Target, an ESX-1 secretion-associated protein from Streptomyces: MTNANPTDLAGKAAEAVRNLNHATQAAKGNLIYPGDAYKVVASLRTLTQRLPQSFDQLSGFLGTLVKTGAVTADYGAPGDHLAEARSALASAAIITQTLTEHLDRTHNALAPLGWSGPLPDDDHDL

Starting antibody Fv: VH: QVQLQQPGAELVMPGASVKLSCKASGYTFTGYRMHWVKQRPGEGLEWIGEIYPGRGVTNDNQKFKGKATLTVDKSSSTAYMQLSSLTSEDSAVYYCARVRGRKYLANSMAYWGQGTSVTVSS VL: DIQMTQSPSSLSASLGGKVTITCKASQDVELFLAWYQHKPGKGPRLLIHYASKLAPGIPSRFSGSGSGRDYSFSISNLEPVDIATYYCLQDFSSRTFGAGTKLELK

Modelled complex:
């Protein structure tokens, strides 16, 4: 791909989370062992680790628009709207870092778990 | 003792389908995921997919979508893989493998069948 | 999809020696990395799981290490029975084998 469409990529990320929500429904039976949840949490942590960069890059773009003097608004000052958007993106980046910390906690809490349901001649010492 | 029994060979016609079996014994069949792995002559191993026999749910390699279908028969403790629309590219050894256990995060393929050699003849 | 790059494709080593095989994943696999031995006419044999844990019955001359994207596997005190092809497998997301390393003795 020479150029990826940011709108399409963001939409695919949202669709993937929707599919994850469907796939993890209890009736689907896809989560069986703690390791199944551990792997999903690891991937969600990676997702949230990557989000602050996207927010910062969008904010940087909005900053370049301020300098053009070419942005118009239906009400209020265009600069005020851009400043509010950038402030909200900065807050989103910080909140997402905190979310990542909580997913790290979840990941660490799951790491020592196993499954002790009926075990025929299973190996005991993995 | 965990055992996975596979037929040694299958000779099949191009365009046909074949249903490969993997009969499990020595453990509770419905409690452990079963995997299928392909190896063409002179090539490496390739993962086809997995099935959880307790609920029949599958997780398949997209490369084999439409080619391989995984099922189980709980009453006979047998896992099946159906290969459809056979071509010479499907000539390979096919292994079934059970996961090691459930204790920890890693649930690697630890118990393997001896493999079924599928030959698609012209 | 996670790609696995296994090196080298083949090795020649002396009895009693040591060999090291590496696998690099296209993304972090969180220690979900296994090593298998495969001999003709038999099913693969699990040697190492979760990057560094020996499977039951596997001698301690086999070892694994690594994290993130980069993993290594070693056999020390090589014996004739170690002649085989060795594969890494990531089992973090889907399953992807490395291309394999054929071990021959000099």
């Amino acid at each position: 791909m020479t150029n990826a469409n940011p709108t399409d990529l963001a939409g695919k990320a949202a669709e993937a989370v929707r599919n994850l929500n469907h796939a993890t429904q209890a009736a689907k039976g896809n989560l069986i062992y703690p390791g199944d949840a551990y792997k999903v949490v690891a991937s969600l942590r990676t997702l949230t680790q990557r989000l602050p960069q996207s927010f910062d890059q969008l904010s940087g773009f909005l900053g370049t628009l301020v300098k053009t003097g070419a942005v118009t608004a239906d009400y209020g000052a265009p600069g005020d709207h851009l400043a509010e958007a950038r402030s909200a993106l900065a807050s989103a980046a910080i909140i997402t870092q905190t979310l990542t910390e909580h997913l790290d906690r979840t990941h660490n809490a799951l790491a020592p778990l196993g499954w002790s349901g009926p075990l025929p001649d299973d190996d005991h010492d993995l | 003792q965990v055992q996975l029994q596979q037929p040694g060979a299958e000779l099949v016609m191009p365009g046909a389908s074949v249903k490969l079996s993997c009969k499990a014994s020595g453990y509770t069949f419905t409690g452990y995921r079963m995997h299928w792995v392909k190896q063409r002559p002179g090539e490496g191993l390739e993962w086809i997919g997995e099935i959880y026999p307790g609920r029949g749910v599958t997780n398949d390699n997209q490369k084999f979508k439409g080619k391989a279908t995984l099922t189980v028969d709980k009453s006979s403790s047998t896992a099946y893989m159906q290969l459809s629309s056979l071509t010479s590219e499907d000539s390979a050894v096919y292994y079934c493998a059970r996961v090691r256990g459930r204790k920890y995060l890693a649930n690697s393929m630890a118990y393997w069948g001896q493999g079924t050699s599928v030959t698609v003849s012209s | 999809d996670i790609q696995m790059t296994q090196s080298p494709s083949s090795l020649s080593a002396s009895l009693g020696g040591k060999v090291t095989i590496t696998c690099k994943a296209s993304q972090d696999v969180e220690l979900f990395l296994a090593w298998y031995q495969h001999k003709p006419g038999k099913g693969p044999r699990l040697l190492i799981h979760y990057a560094s844990k020996l499977a039951p019955g596997i001698p301690s001359r086999f070892s694994g290490s690594g994290s993130g994207r980069d993993y290594s596997f070693s056999i020390s005190n090589l014996e004739p029975v170690d002649i085989a092809t060795y594969y890494c497998l990531q089992d973090f997301s889907s399953r992807t084998f490395g291309a394999g390393t054929k071990l021959e003795l000099k």

The site combines helical residues, including Asp36, Tyr38, Lys39 and Arg45, with loops around Tyr33 and Trp115. Antibody residues carry H: (heavy chain) or L: (light chain) and are numbered sequentially along each chain; unprefixed residues are the target's. All structures and outcomes are predictions, untested by experiment. Each trial is compared with the incumbent, the best design so far.

## Trial 1

What does the charge reversal L:p.Arg95Asp do in CDR-L3?

Result: The modelled interface deteriorates sharply. L:Arg95 sits near the similarly charged Lys39, so an acid looks attractive, yet the variant has no reliable placement on the target. That charge pairing alone does not explain the outcome.

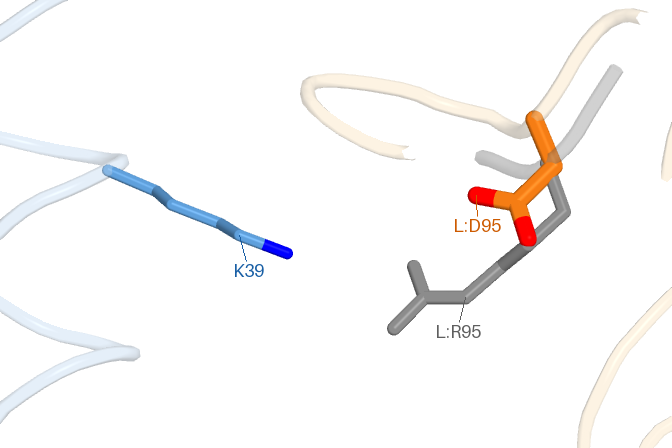
L:p.Arg95Asp beside Lys39, with the old side chain gray, the new one orange and target residues blue. Here and below, any dashes link polar atoms that lie close in one sampled model; the text goes by what most predictions agree on, which may be fewer bonds.

## Trial 2

How do H:p.Arg55Val in CDR-H2 and L:p.Lys53Ile in CDR-L2 fare together?

Result: The modelled interface deteriorates greatly. In the incumbent, H:Arg55 grazes Gly29, Leu31 and Ile32, while L:Lys53 has no consistent partner. Making both hydrophobic leaves the pose uncertain, and this trial cannot separate their effects.

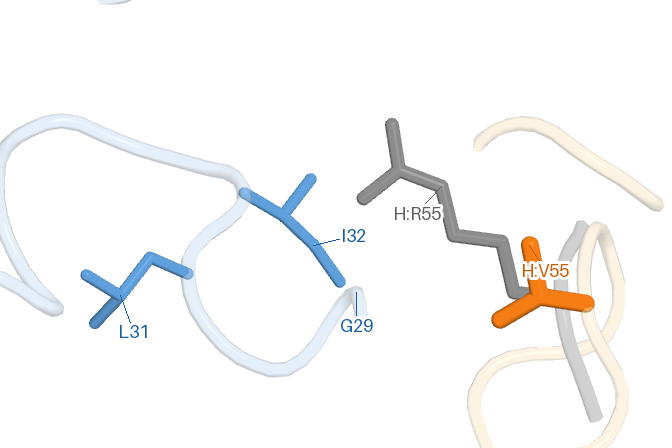
H:p.Arg55Val, overlaid on the incumbent's pose, near Gly29, Leu31 and Ile32.

## Trial 3

What follows from enlarging a CDR-H3 ring with H:p.Tyr104Trp?

Result: The modelled interface deteriorates. H:Tyr104 only brushes Leu113 and Leu126, and the tryptophan variant cannot be placed confidently. There may be too little room for the larger ring.

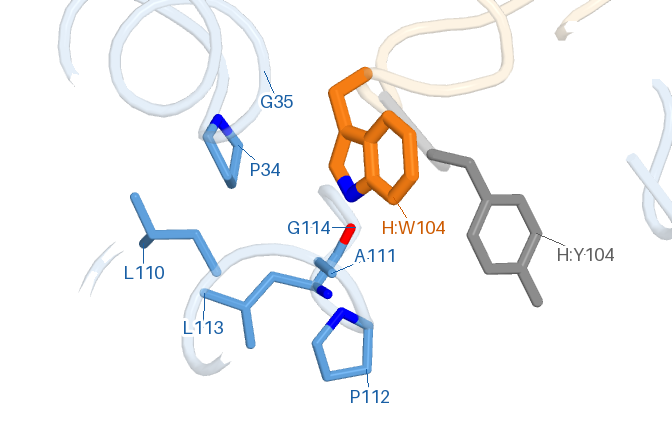
H:p.Tyr104Trp, overlaid on the incumbent's pose, with Pro34, Gly35 and Leu110 through Gly114.

## Trial 4

What does L:p.Lys53Ile do alone?

Result: On its own, it makes the modelled interface deteriorate. L:Lys53 has no steady target contact, so contacts do not explain why the pose becomes uncertain. The decline is milder than in trial 2, suggesting that H:p.Arg55Val adds harm there.

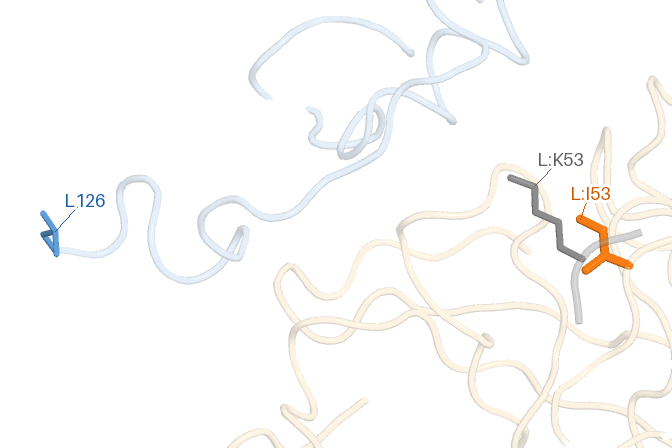
L:p.Lys53Ile shown with Leu126.

## Trial 5

How does H:p.Tyr52Leu in CDR-H2 fare?

Result: A large deterioration of the modelled interface follows. H:Tyr52 rests against Ile32, whereas leucine yields no dependable pose. Hydrophobicity alone seems insufficient, and the flat ring may matter.

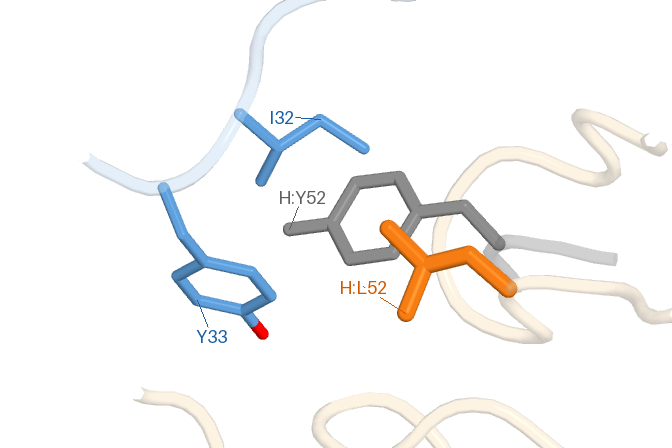
H:p.Tyr52Leu beside Ile32 and Tyr33.

## Trial 6

What about a positive charge there, H:p.Tyr52Arg?

Result: The modelled interface deteriorates severely. With the ring against Ile32 gone, no convincing arrangement emerges. A flexible, charged side chain is probably a poor partner for that nonpolar residue.

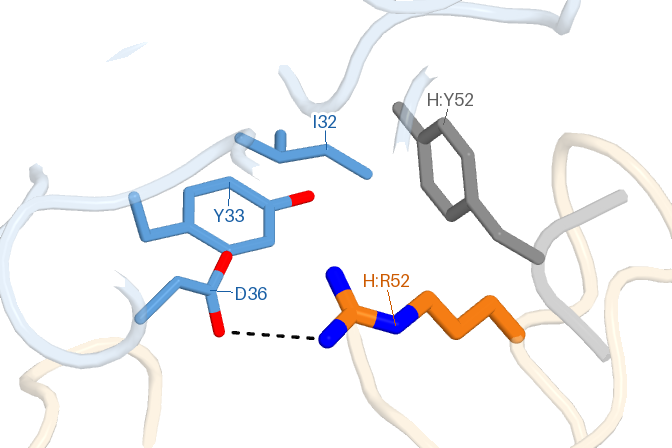
H:p.Tyr52Arg with Ile32, Tyr33 and Asp36.

## Trial 7

What happens when H:p.Lys103Gly in CDR-H3 accompanies L:p.Arg95Pro in CDR-L3?

Result: Together they make the modelled interface deteriorate. H:Lys103 skims Leu113 through Trp115, Asp123 and Asp125, and L:Arg95 lies near Lys39; the variant's placement is unresolved. Glycine loosens a backbone and proline restricts it, so either swap could disturb its loop.

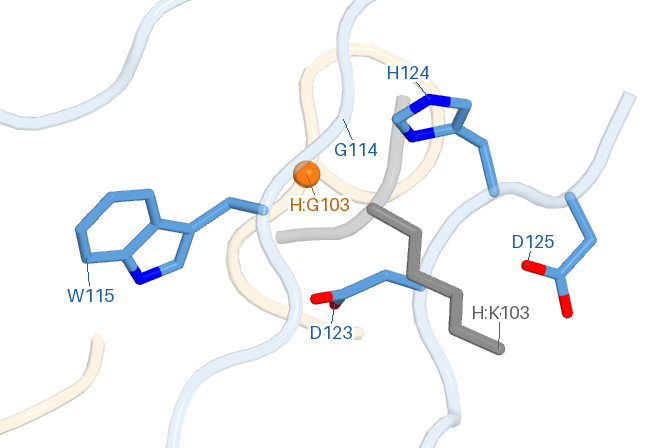
H:p.Lys103Gly with Gly114, Trp115 and Asp123 through Asp125.

## Trial 8

What comes of turning a CDR-H3 amide into an acid with H:p.Asn107Asp?

Result: The modelled interface improves, and this variant becomes the incumbent. H:Asp107 packs against Tyr33, which asparagine scarcely reaches. The pose shifts: H:Thr28 meets Pro118, and H:Tyr32 contacts Gly117 and hydrogen-bonds to the Ser116 backbone, while H:Arg102 loses its packing with Tyr33 and Trp115. The negative charge may suit nearby Lys39.

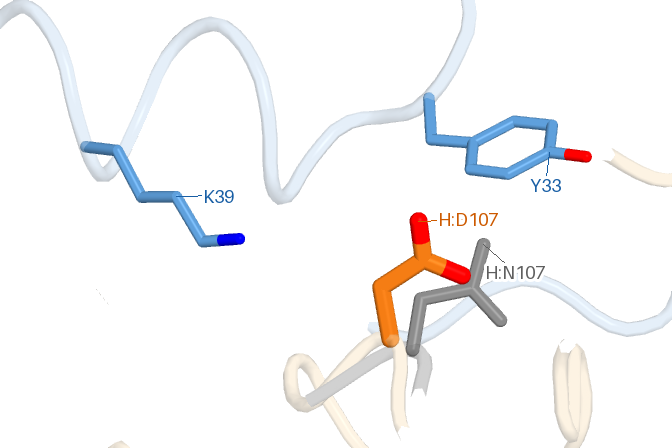
H:p.Asn107Asp with Tyr33 and Lys39.

## Trial 9

How does L:p.Tyr50Pro in CDR-L2 turn out?

Result: The modelled interface deteriorates. Tyrosine lightly touches Tyr38, but proline makes no lasting contact. H:Tyr32 also loses Ser116 and Gly117, although H:Arg102 gains packing against Ser116. Proline may alter the loop and, indirectly, how the heavy chain sits.

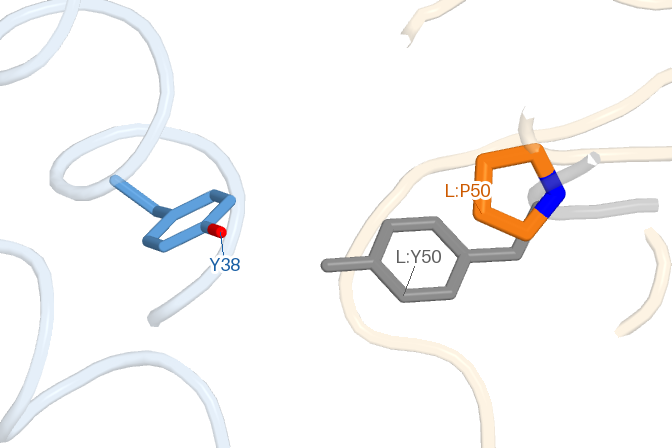
L:p.Tyr50Pro beside Tyr38.

## Trial 10

What does a small polar residue do in CDR-H2, through H:p.Tyr52Asn?

Result: The modelled interface deteriorates steeply. Tyrosine's packing against Ile32 gives way to an uncertain pose. As with leucine and arginine, the missing aromatic face is a plausible cause.

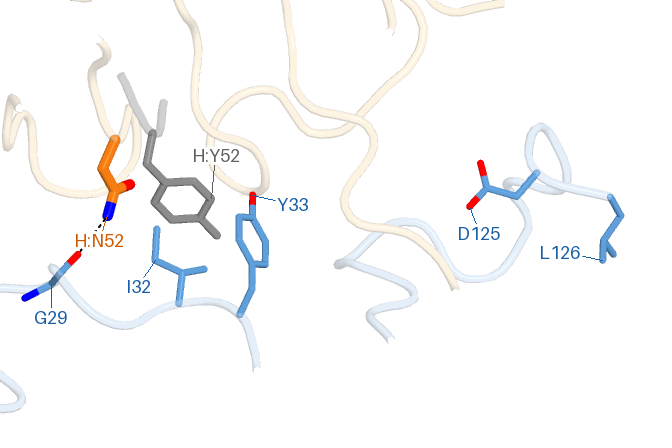
H:p.Tyr52Asn with Gly29, Ile32, Tyr33, Asp125 and Leu126.

## Trial 11

What if the CDR-H3 acid becomes hydrophobic, with H:p.Asp107Met?

Result: With methionine, the modelled interface deteriorates. Both side chains lie against Tyr33, so that contact does not explain the difference. Aspartate's advantage over both asparagine and methionine suggests that charge matters.

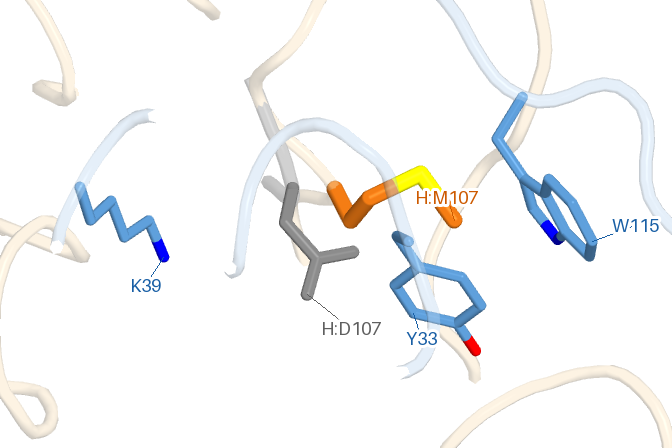
H:p.Asp107Met with Tyr33, Lys39 and Trp115.

## Trial 12

How do H:p.Tyr52Phe in CDR-H2 and H:p.Leu105Ala in CDR-H3 combine?

Result: The modelled interface deteriorates greatly. In the incumbent, H:Tyr52 meets Ile32 and H:Leu105 nestles among Gly35, Tyr38, Ala111 and Leu113; the variant has no trustworthy pose. Phenylalanine keeps the ring while alanine removes most of a packing side chain, making alanine the likelier cause, though neither swap is isolated.

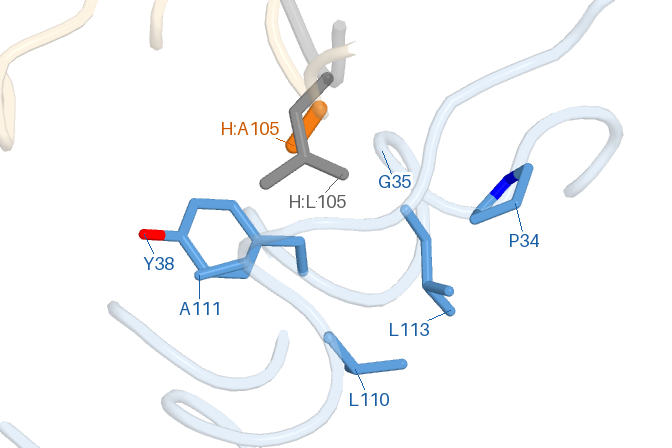
H:p.Leu105Ala with Pro34, Gly35, Tyr38, Leu110, Ala111 and Leu113.

## Trial 13

What does adding a hydroxyl in CDR-L1 with L:p.Phe32Tyr do?

Result: The modelled interface deteriorates sharply. L:Phe32 lies against Tyr38 and Lys39, and tyrosine leaves the antibody's placement in doubt. The hydroxyl may crowd the contact or be buried without a hydrogen-bond partner.

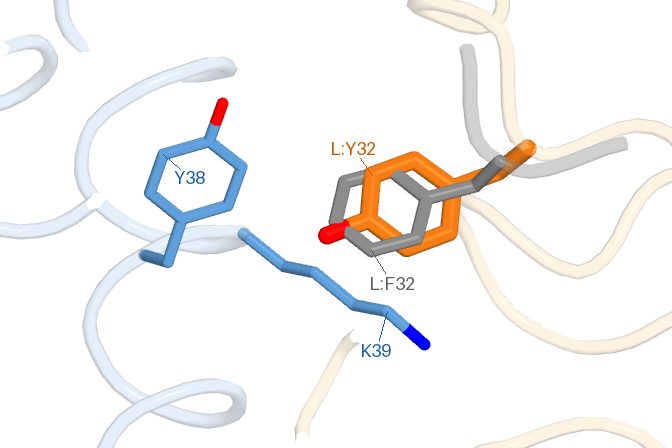
L:p.Phe32Tyr beside Tyr38 and Lys39.

## Trial 14

What follows from shrinking a CDR-L3 side chain with L:p.Phe92Val?

Result: The swap makes the modelled interface deteriorate severely. L:Phe92 covers Lys39 and Ala42, while the valine variant finds no clear pose. Valine is probably too short to span that surface.

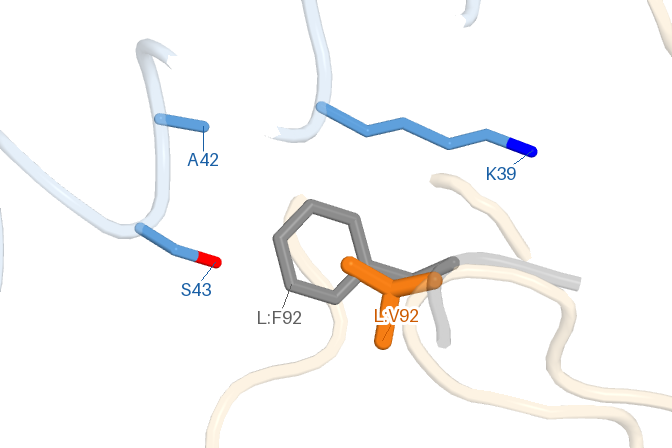
L:p.Phe92Val, overlaid on the incumbent's pose, with Lys39, Ala42 and Ser43.

## Trial 15

What follows from shrinking a CDR-H3 side chain with H:p.Tyr104Val?

Result: The modelled interface improves, and the swap joins H:Asp107 in the incumbent. Tyrosine only grazes Leu113 through Trp115. In a shifted pose, valine packs against Pro34, Gly35, Tyr38, Ala111 and Leu113, and its backbone hydrogen-bonds to that of Leu113.

H:Arg102 regains Tyr33 and Trp115 and bonds to the Trp115 backbone, while H:Tyr32 loses Ser116 and Gly117. A compact side chain seems to let the loop settle closer, which also fits tryptophan's poor showing.

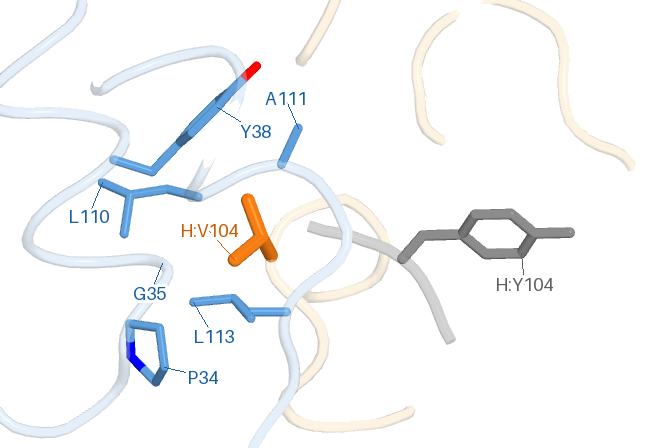
H:p.Tyr104Val, with the old binder overlaid on the new pose, among Pro34, Gly35, Tyr38, Leu110, Ala111 and Leu113.

## Trial 16

How do H:p.Tyr52Phe in CDR-H2 and H:p.Leu105His in CDR-H3 combine?

Result: The modelled interface improves, and both swaps are kept. H:Phe52 retains the incumbent's packing with Ile32 and Tyr33 but loses Leu119. H:His105 keeps leucine's contact with Tyr38, adds a hydrogen bond to it and reaches Ala111. That bond may explain the gain, but neither swap is tested alone, and trial 12 starts from a different incumbent.

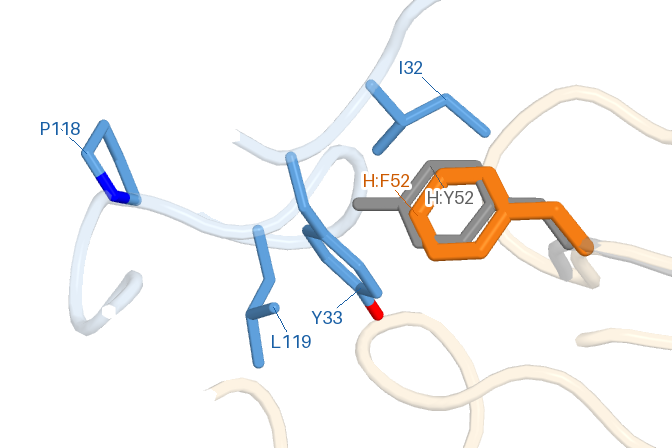
H:p.Tyr52Phe with Ile32, Tyr33, Pro118 and Leu119.

## The overall best

The best design carries H:p.Tyr52Phe, H:p.Tyr104Val, H:p.Leu105His and H:p.Asn107Asp. Its modelled interface improves greatly on the start and is predicted with moderate confidence.

Final sequence: VH: QVQLQQPGAELVMPGASVKLSCKASGYTFTGYRMHWVKQRPGEGLEWIGEIFPGRGVTNDNQKFKGKATLTVDKSSSTAYMQLSSLTSEDSAVYYCARVRGRKVHADSMAYWGQGTSVTVSS VL: DIQMTQSPSSLSASLGGKVTITCKASQDVELFLAWYQHKPGKGPRLLIHYASKLAPGIPSRFSGSGSGRDYSFSISNLEPVDIATYYCLQDFSSRTFGAGTKLELK

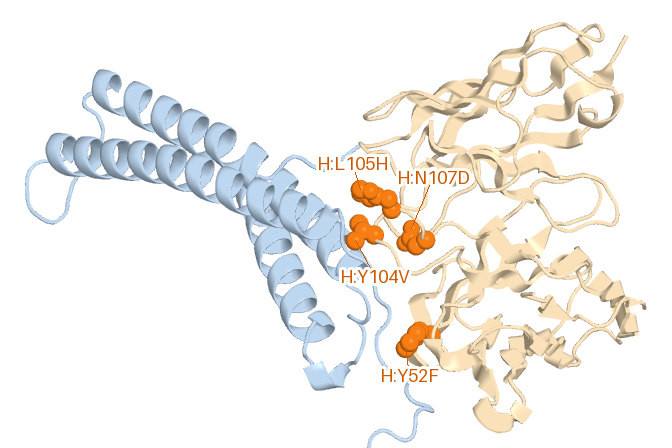
The final complex, with the target pale blue, the binder pale orange and the changed side chains as orange spheres.

## What does this target want from a binder?

In CDR-H3, the predictions favor compact, nonpolar H:Val104 against the patch around Pro34 and Leu113, and a residue such as H:His105 that both packs and hydrogen-bonds with Tyr38. They also favor the acid H:Asp107, which forms a salt bridge with Lys39 in the final model.

Aromatic rings are preferred around that loop: H:Tyr52 or H:Phe52 against Ile32, and L:Phe32 and L:Phe92 against Lys39. The final model also has salt bridges from H:Arg33 to Asp36 and L:Glu30 to Arg45, with H:Arg55 and H:Arg102 hydrogen-bonding to the target's backbone.

The predictions argue against removing those rings, adding a hydroxyl to L:Phe32, or putting a bulky ring in place of H:Val104. They also disfavor proline for L:Tyr50, isoleucine for L:Lys53 and aspartate for L:Arg95, even though contacts alone make those residues look dispensable.